Student: A tryptophan sits in a loop at this site, near strands rich in acidic residues. How does our antibody Fv meet it? The target is a peptidase propeptide and YPEB domain-containing protein from Alphaproteobacteria.

Target: MKHLILAAPFVLLVATPALADDRPPTPDERVRIEAALRGEGYTSWGSIELDDNRVWEVDDAIDDEGKEWDLELDTQSLAISKKDD

Starting design: VH: EVQLVQSGAEVKKPGASVKVSCKASGYTFTSGYIHWVRQAPGQGLEWIGGIKPKNGKTKYRQKFQGRVTMTADTSTSTVYMELSSLRSEDTAVYYCARRYLLRRPGGVTKFIGVWGQGTLVTVSS VL: DVQVTQSPSSLSASVGDRVTITCRSSQSLLSGYGSNSLSWYLHKPGKAPQLLIYEASTRASGVPDRFSGSGSGTDFTLTISSLQPEDFATYYCMQQYEIPLTFGQGTKVEIK

Backbone model:
Amino acid sequence: MKHLILAAPFVLLVATPALADDRPPTPDERVRIEAALRGEGYTSWGSIELDDNRVWEVDDAIDDEGKEWDLELDTQSLAISKKDD
Amino acid sequence: EVQLVQSGAEVKKPGASVKVSCKASGYTFTSGYIHWVRQAPGQGLEWIGGIKPKNGKTKYRQKFQGRVTMTADTSTSTVYMELSSLRSEDTAVYYCARRYLLRRPGGVTKFIGVWGQGTLVTVSS
Amino acid sequence: DVQVTQSPSSLSASVGDRVTITCRSSQSLLSGYGSNSLSWYLHKPGKAPQLLIYEASTRASGVPDRFSGSGSGTDFTLTISSLQPEDFATYYCMQQYEIPLTFGQGTKVEIK
């Protein structure tokens, strides 16, 4: 006659997968992404990562006027979907 | 003149946390990452991760994921790296570093060329 | 992850010697905009790392011309044409082609 009903454990949903889910492009993906960046007039860029299978994140892309941007590219079309300075 | 000035040396016990600061002076924060790199005794340089101070975006080396947190306070031009659940192998000198942009005709060149002085963290029982 | 491997791990040399250190990458570091994302650093105990060379071959400001970098793709070389007393240090290559950033294991240059 011992009812040790433990309070339901507080299940902490570990929600820091964003960086764990990021990956670099494959060689084939990188060729296509870099061609798209050159076609848009960018002259250099930093890292390229797939963000949670949603978009390509391109850090520190430099346009033909020398201005620096962070870009998001659509995974299918490679069109620039977001552009932050 | 751009400088990165880090907080002083720390001695910690296993299982504790340490928070190292890195204050930028001589300019406002750029849009690029502030990187954290460490060197354990007798070992090479190891990248831990980085933070973009302007938007708080972080990237961590996988081995530190879940134990490292980087934050920024743009009002004081300071970034922080906190490492938790410390182990003896975390004994190291910890450096912050940032990129430098060289703008010139024909493009922009980027490289990591500005480093803090380093912070010794000693983890011992 | 991109690995970079230095050779040799250490060497002994005299003042005035020509020193060559190599860095080999597990994949090409040549970006789609024509630059190699490879840097060389000098590191002395108790000091911050000092940038010597960026983009494989460009000397950083204030770095003496006895330091030169060469190579492209996967194979890179740092050359010190005439070693000086202040050049005894550990040298690192680093790639920033992709995250995580990675360093070579270091090359210690010691007095013979």

Tutor: Every structure and outcome here is predicted, not measured. VL Y33 lies against that tryptophan, target W45, while VH lysines and an arginine pair with the acidic residues. Numbering is sequential along each chain. Binder residues carry VH or VL, and the rest are the target's.

Student: VL Y33, in CDR-L1, rests against T43, S44 and W45 and hydrogen-bonds to the W45 backbone. VL S37 has no lasting contact. Is VL Y33F with VL S37T a gain-of-binding variant?

Tutor: No, a large loss is predicted. There is no reliable pose to interpret, and this pair alone cannot separate the edits.

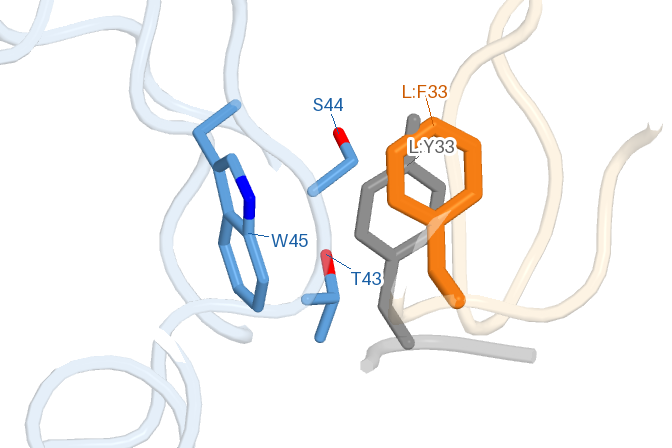
VL Y33F, with the old side chain gray, the new one orange, and target T43, S44 and W45 blue. Here and below, any dashes link polar atoms that lie close in one sampled model; a bond that most other predictions lack is treated as absent in the text.

Student: Does VL Y33F alone, at that same loop, make the binder less effective?

Tutor: Yes, far less effective in the prediction, again without a reliable pose. Phenylalanine lacks only the hydroxyl, which suggests that the bond to the W45 backbone helps anchor the binder.

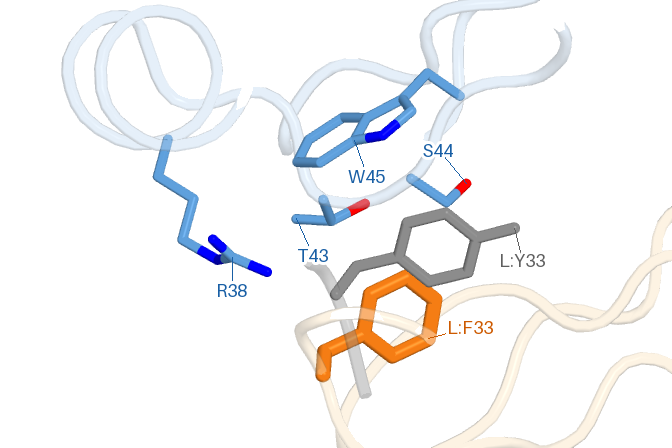
VL Y33F beside target R38, T43, S44 and W45.

Student: VH K110, in CDR-H3, hydrogen-bonds to the D60 backbone. Will the target be bound less tightly after VH K110R?

Tutor: No, tighter binding is predicted, and this becomes the running best. Arginine keeps that bond, adds others to S44 and the W45 backbone, and lies along S44, W45 and G46. Its broad guanidinium group probably bridges the two segments, outweighing the lost salt bridges from VH K52 to D59 and VH R99 to E68.

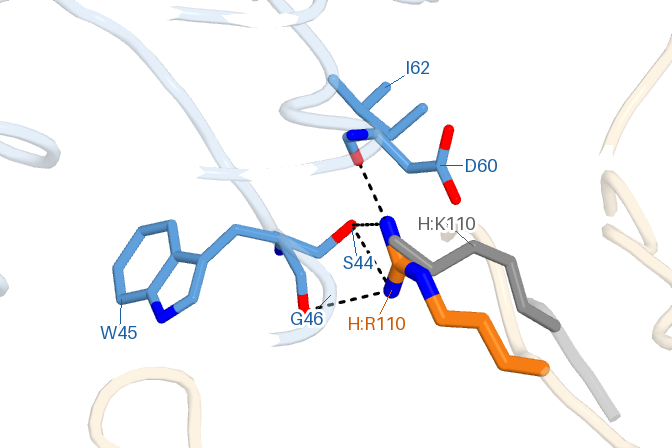
VH K110R among target S44, W45, G46, D60 and I62.

Student: In CDR-L3, VL Y97 leans on R30 and hydrogen-bonds to it, while VL I99 touches E49. Say we introduce VL Y97L and VL I99N. Gain, loss, or no real change?

Tutor: A predicted gain, and both are carried forward. Leucine stays against R30 without the bond, and asparagine hydrogen-bonds to E49. An amide plausibly suits that carboxylate better than a hydrocarbon does, but neither edit can be credited alone.

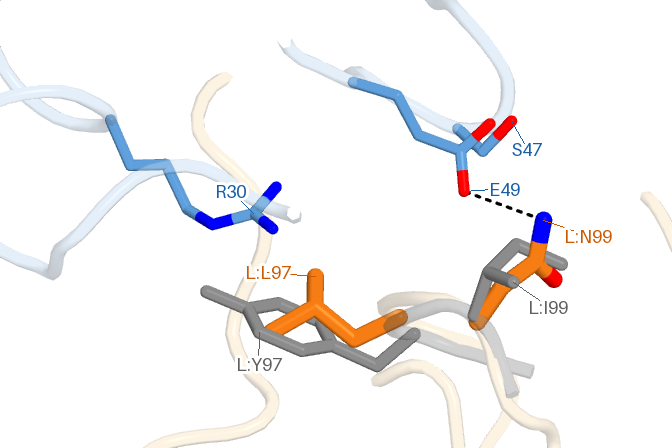
VL I99N and VL Y97L with target R30, S47 and E49.

Student: VH R99, in CDR-H3, now forms salt bridges with D59 and D60. Might VH R99K bind more poorly?

Tutor: No, it is expected to bind better, and it joins the running best. The lysine has no persistent target contact, so the contacts don't explain the gain.

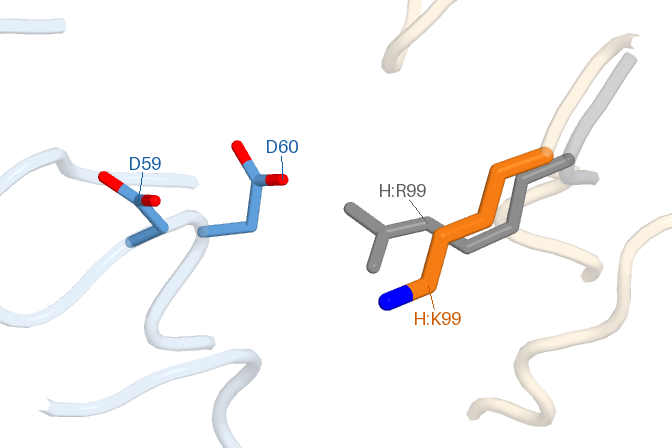
VH R99K near target D59 and D60.

Student: VL Y33 still holds the W45 loop, and VL E98, in CDR-L3, touches P24 and pairs with R30. Should VL Y33D with VL E98D count as a gain?

Tutor: No, predicted binding falls sharply. VL D98 keeps both contacts, but VL D33 only grazes the loop, and VH R110 stops resting on S44. Aspartate is probably too short to replace the tyrosine, though the edits aren't separated.

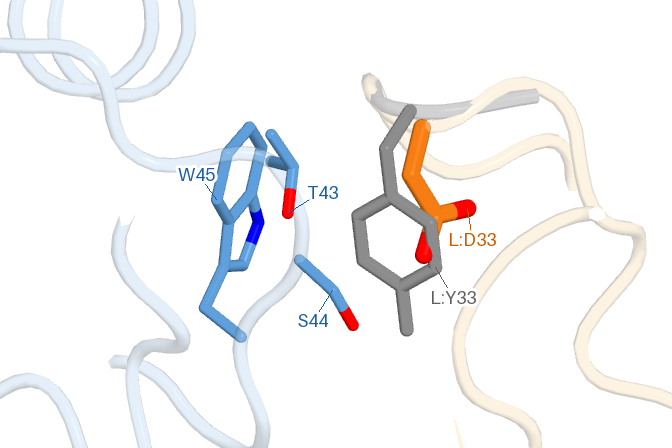
VL Y33D facing target T43, S44 and W45.

Student: VH Y33, in CDR-H1, sits against D59 and hydrogen-bonds to it. VH R103, in CDR-H3, bonds to the G66 backbone. Do VH Y33A and VH R103Y render the binder less effective?

Tutor: Yes, less effective as modelled. Alanine loses D59, and tyrosine touches G66 without bonding. Two lost hydrogen bonds may outweigh a new contact between VH L101 and E68.

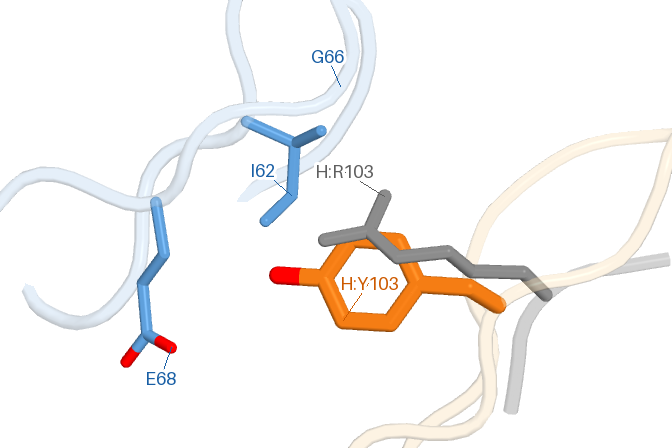
VH R103Y with target I62, G66 and E68.

Student: Will binding be less tight after VL Y33L replaces the ring on the W45 loop?

Tutor: Yes, far less tight by prediction. Leucine still contacts T43, S44 and W45 but cannot make the backbone bond. VH R110 no longer lies against S44, and VH K59 trades its E57 salt bridge for a bond to S47. Packing alone seems insufficient here.

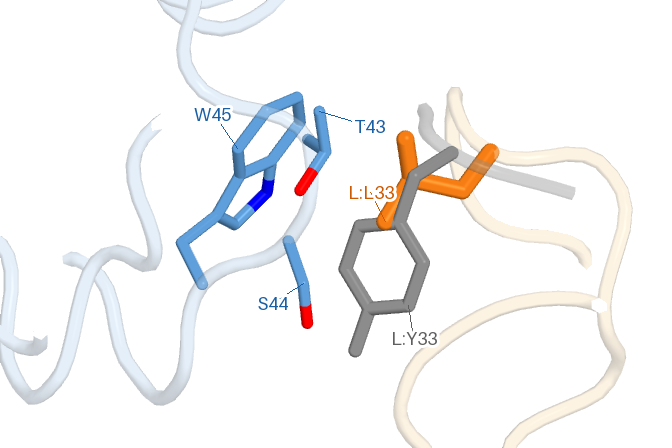
VL Y33L beside target T43, S44 and W45.

Student: VH N55, in CDR-H2, hardly reaches D70. The backbone of VL G32, in CDR-L1, hydrogen-bonds to E34 and R38 on the target's helix. Suppose we make VH N55L and VL G32F. Gain, loss, or neither?

Tutor: A predicted loss. Leucine remains marginal at D70, while phenylalanine keeps the backbone bonds and adds contact with E34, A35, R38 and W45. The contacts offer no clear cause, and either edit could be responsible.

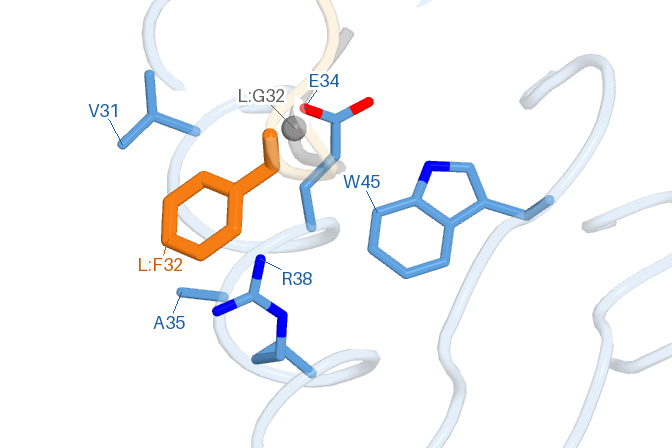
VL G32F among target V31, E34, A35, R38 and W45.

Student: VH L101, in CDR-H3, rests on D60, and VL N99 bonds to E49. Might VH L101H with VL N99F bind more poorly?

Tutor: Yes, much poorer binding is expected. Histidine makes no stable contact, phenylalanine lies on S47 and E49 without the bond, and the pose shifts. VH K52 trades D60 and E68 for D59, VH Y33 loses its D59 bond, and VH K57 picks up D22 and D51. The new salt bridges apparently cannot make up for the disruption.

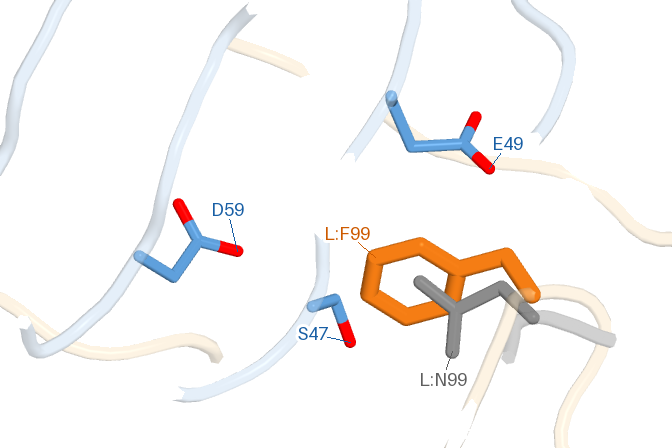
VL N99F with target S47, E49 and D59.

Student: VL S31, in CDR-L1, only brushes E34. Is VL S31G a gain-of-binding variant?

Tutor: No, the computed loss is large. Glycine brushes E34 too, so contacts don't account for it. Its flexibility may unsettle the loop carrying VL G32 and VL Y33.

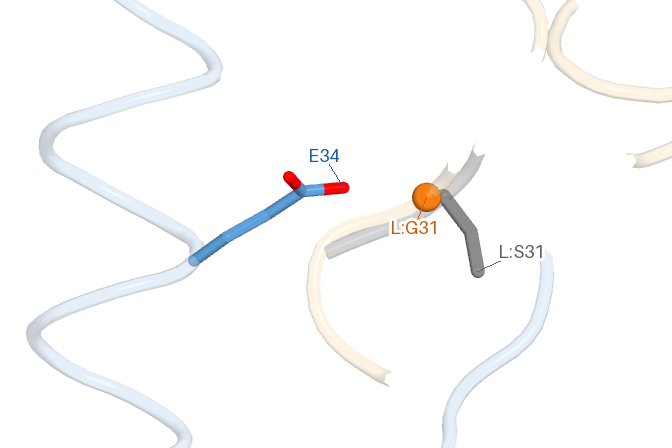
VL S31G near target E34.

Student: Does VL Y33H, replacing the tyrosine bonded to the W45 backbone, leave the binder less effective?

Tutor: Yes, though the predicted loss is smaller than with phenylalanine or leucine. Histidine keeps the bond and the contacts with S44 and W45, but loses T43. A ring that donates a hydrogen bond seems a partial substitute.

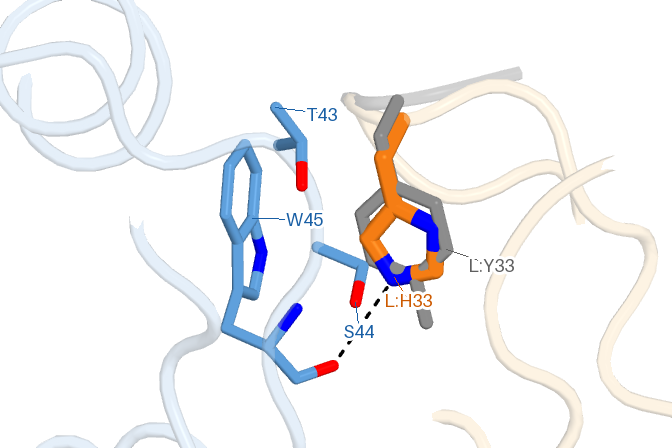
VL Y33H alongside target T43, S44 and W45.

Student: VH Y33 touches and bonds to D59, and VL L97 rests against R30. Will the target be held less tightly after VH Y33H and VL L97D?

Tutor: Yes, less tightly in the model. Histidine bonds to D59 and D60 but loses the packing, and aspartate scarcely reaches R30. D59 also switches its salt bridge from VH K57 to VH K52. Reduced packing at either edited position could be the cost.

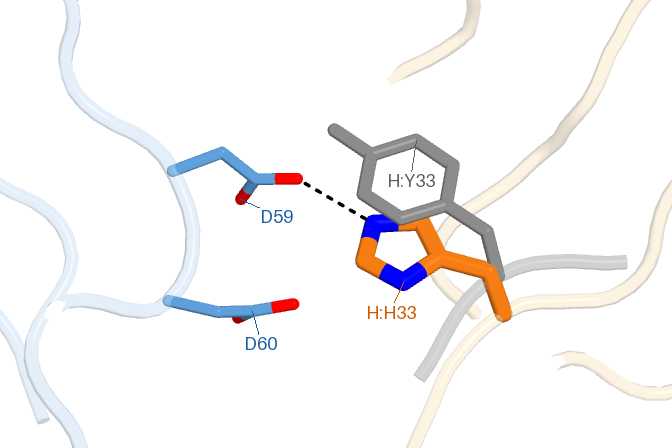
VH Y33H with target D59 and D60.

Student: VL G32 meets E34 and R38 through its backbone. Say we put in VL G32A. Gain, loss, or no real change?

Tutor: No real change is predicted, so the running best keeps glycine. Alanine preserves both bonds and touches E34 and W45, while VH L101 gains contact with I62. The backbone probably does the useful work here.

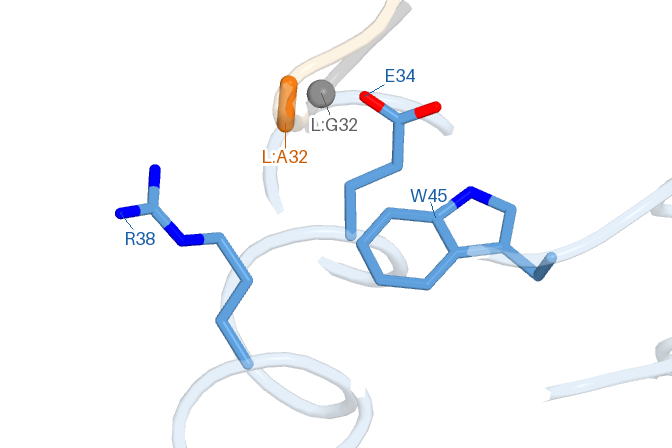
VL G32A beside target E34, R38 and W45.

Student: Might VL Y33R, exchanging the ring on T43, S44 and W45 for a long, charged chain, bind more poorly?

Tutor: Yes, far poorer binding is expected. Arginine touches S44 and W45 but loses T43 and the backbone bond. VL G32 also loses its R38 bond, and VH R110 its packing against S44. A donor apparently needs the right shape to position it.

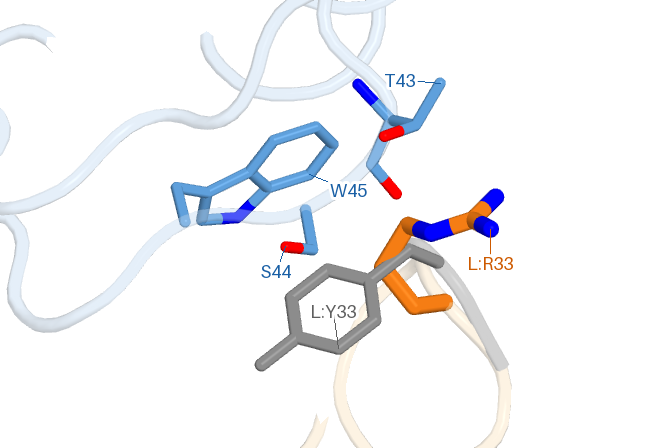
VL Y33R facing target T43, S44 and W45.

Student: With VH Y33 on D59 and VL L97 on R30, should VH Y33R plus VL L97W be considered a gain?

Tutor: No, it is a large predicted loss. Tryptophan stays against R30, and arginine touches D59 and pairs with D59, D60 and D70. However, VH K52 loses its bridges to D60 and E68, and VH K54 its bond to the D85 backbone. Arginine may compete with VH K52, though the tryptophan's bulk could also matter.

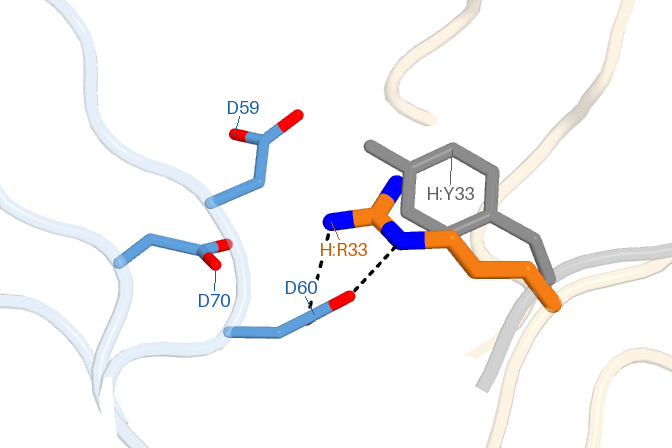
VH Y33R near target D59, D60 and D70, with the old binder laid onto the new pose.

Student: Which design is best overall?

Tutor: The one carrying VH R99K, VH K110R, VL Y97L and VL I99N, which is predicted to bind far better than the start.

Final design: VH: EVQLVQSGAEVKKPGASVKVSCKASGYTFTSGYIHWVRQAPGQGLEWIGGIKPKNGKTKYRQKFQGRVTMTADTSTSTVYMELSSLRSEDTAVYYCARKYLLRRPGGVTRFIGVWGQGTLVTVSS VL: DVQVTQSPSSLSASVGDRVTITCRSSQSLLSGYGSNSLSWYLHKPGKAPQLLIYEASTRASGVPDRFSGSGSGTDFTLTISSLQPEDFATYYCMQQLENPLTFGQGTKVEIK

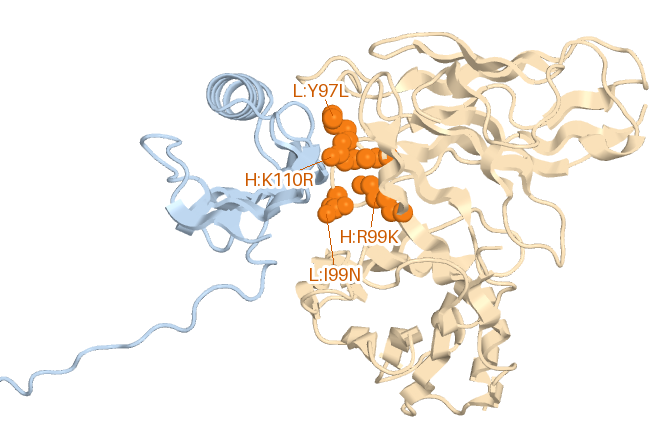
The whole final complex, target pale blue and binder pale orange, with side chains that differ from the start as orange spheres.

Student: What does this target want from a binder?

Tutor: At the W45 loop, the predictions favor tyrosine at VL 33, combining ring packing with a bond to the target's backbone, and arginine at VH 110, linking S44 to the D60 backbone. Beside the helix, they favor serine at VL 31 and glycine or alanine at VL 32.

Across the acidic surface, they favor the CDR-H2 lysines VH K52, VH K57 and VH K59, with VH Y33 on D59, VH L101 on D60, and lysine over arginine at VH 99. In CDR-L3, the preferred set is VL L97 and VL E98 at R30, with polar VL N99 at E49.

They argue against replacing VL Y33, putting glycine at VL 31, or assuming that extra bulk and salt bridges will help, especially where existing contacts are displaced.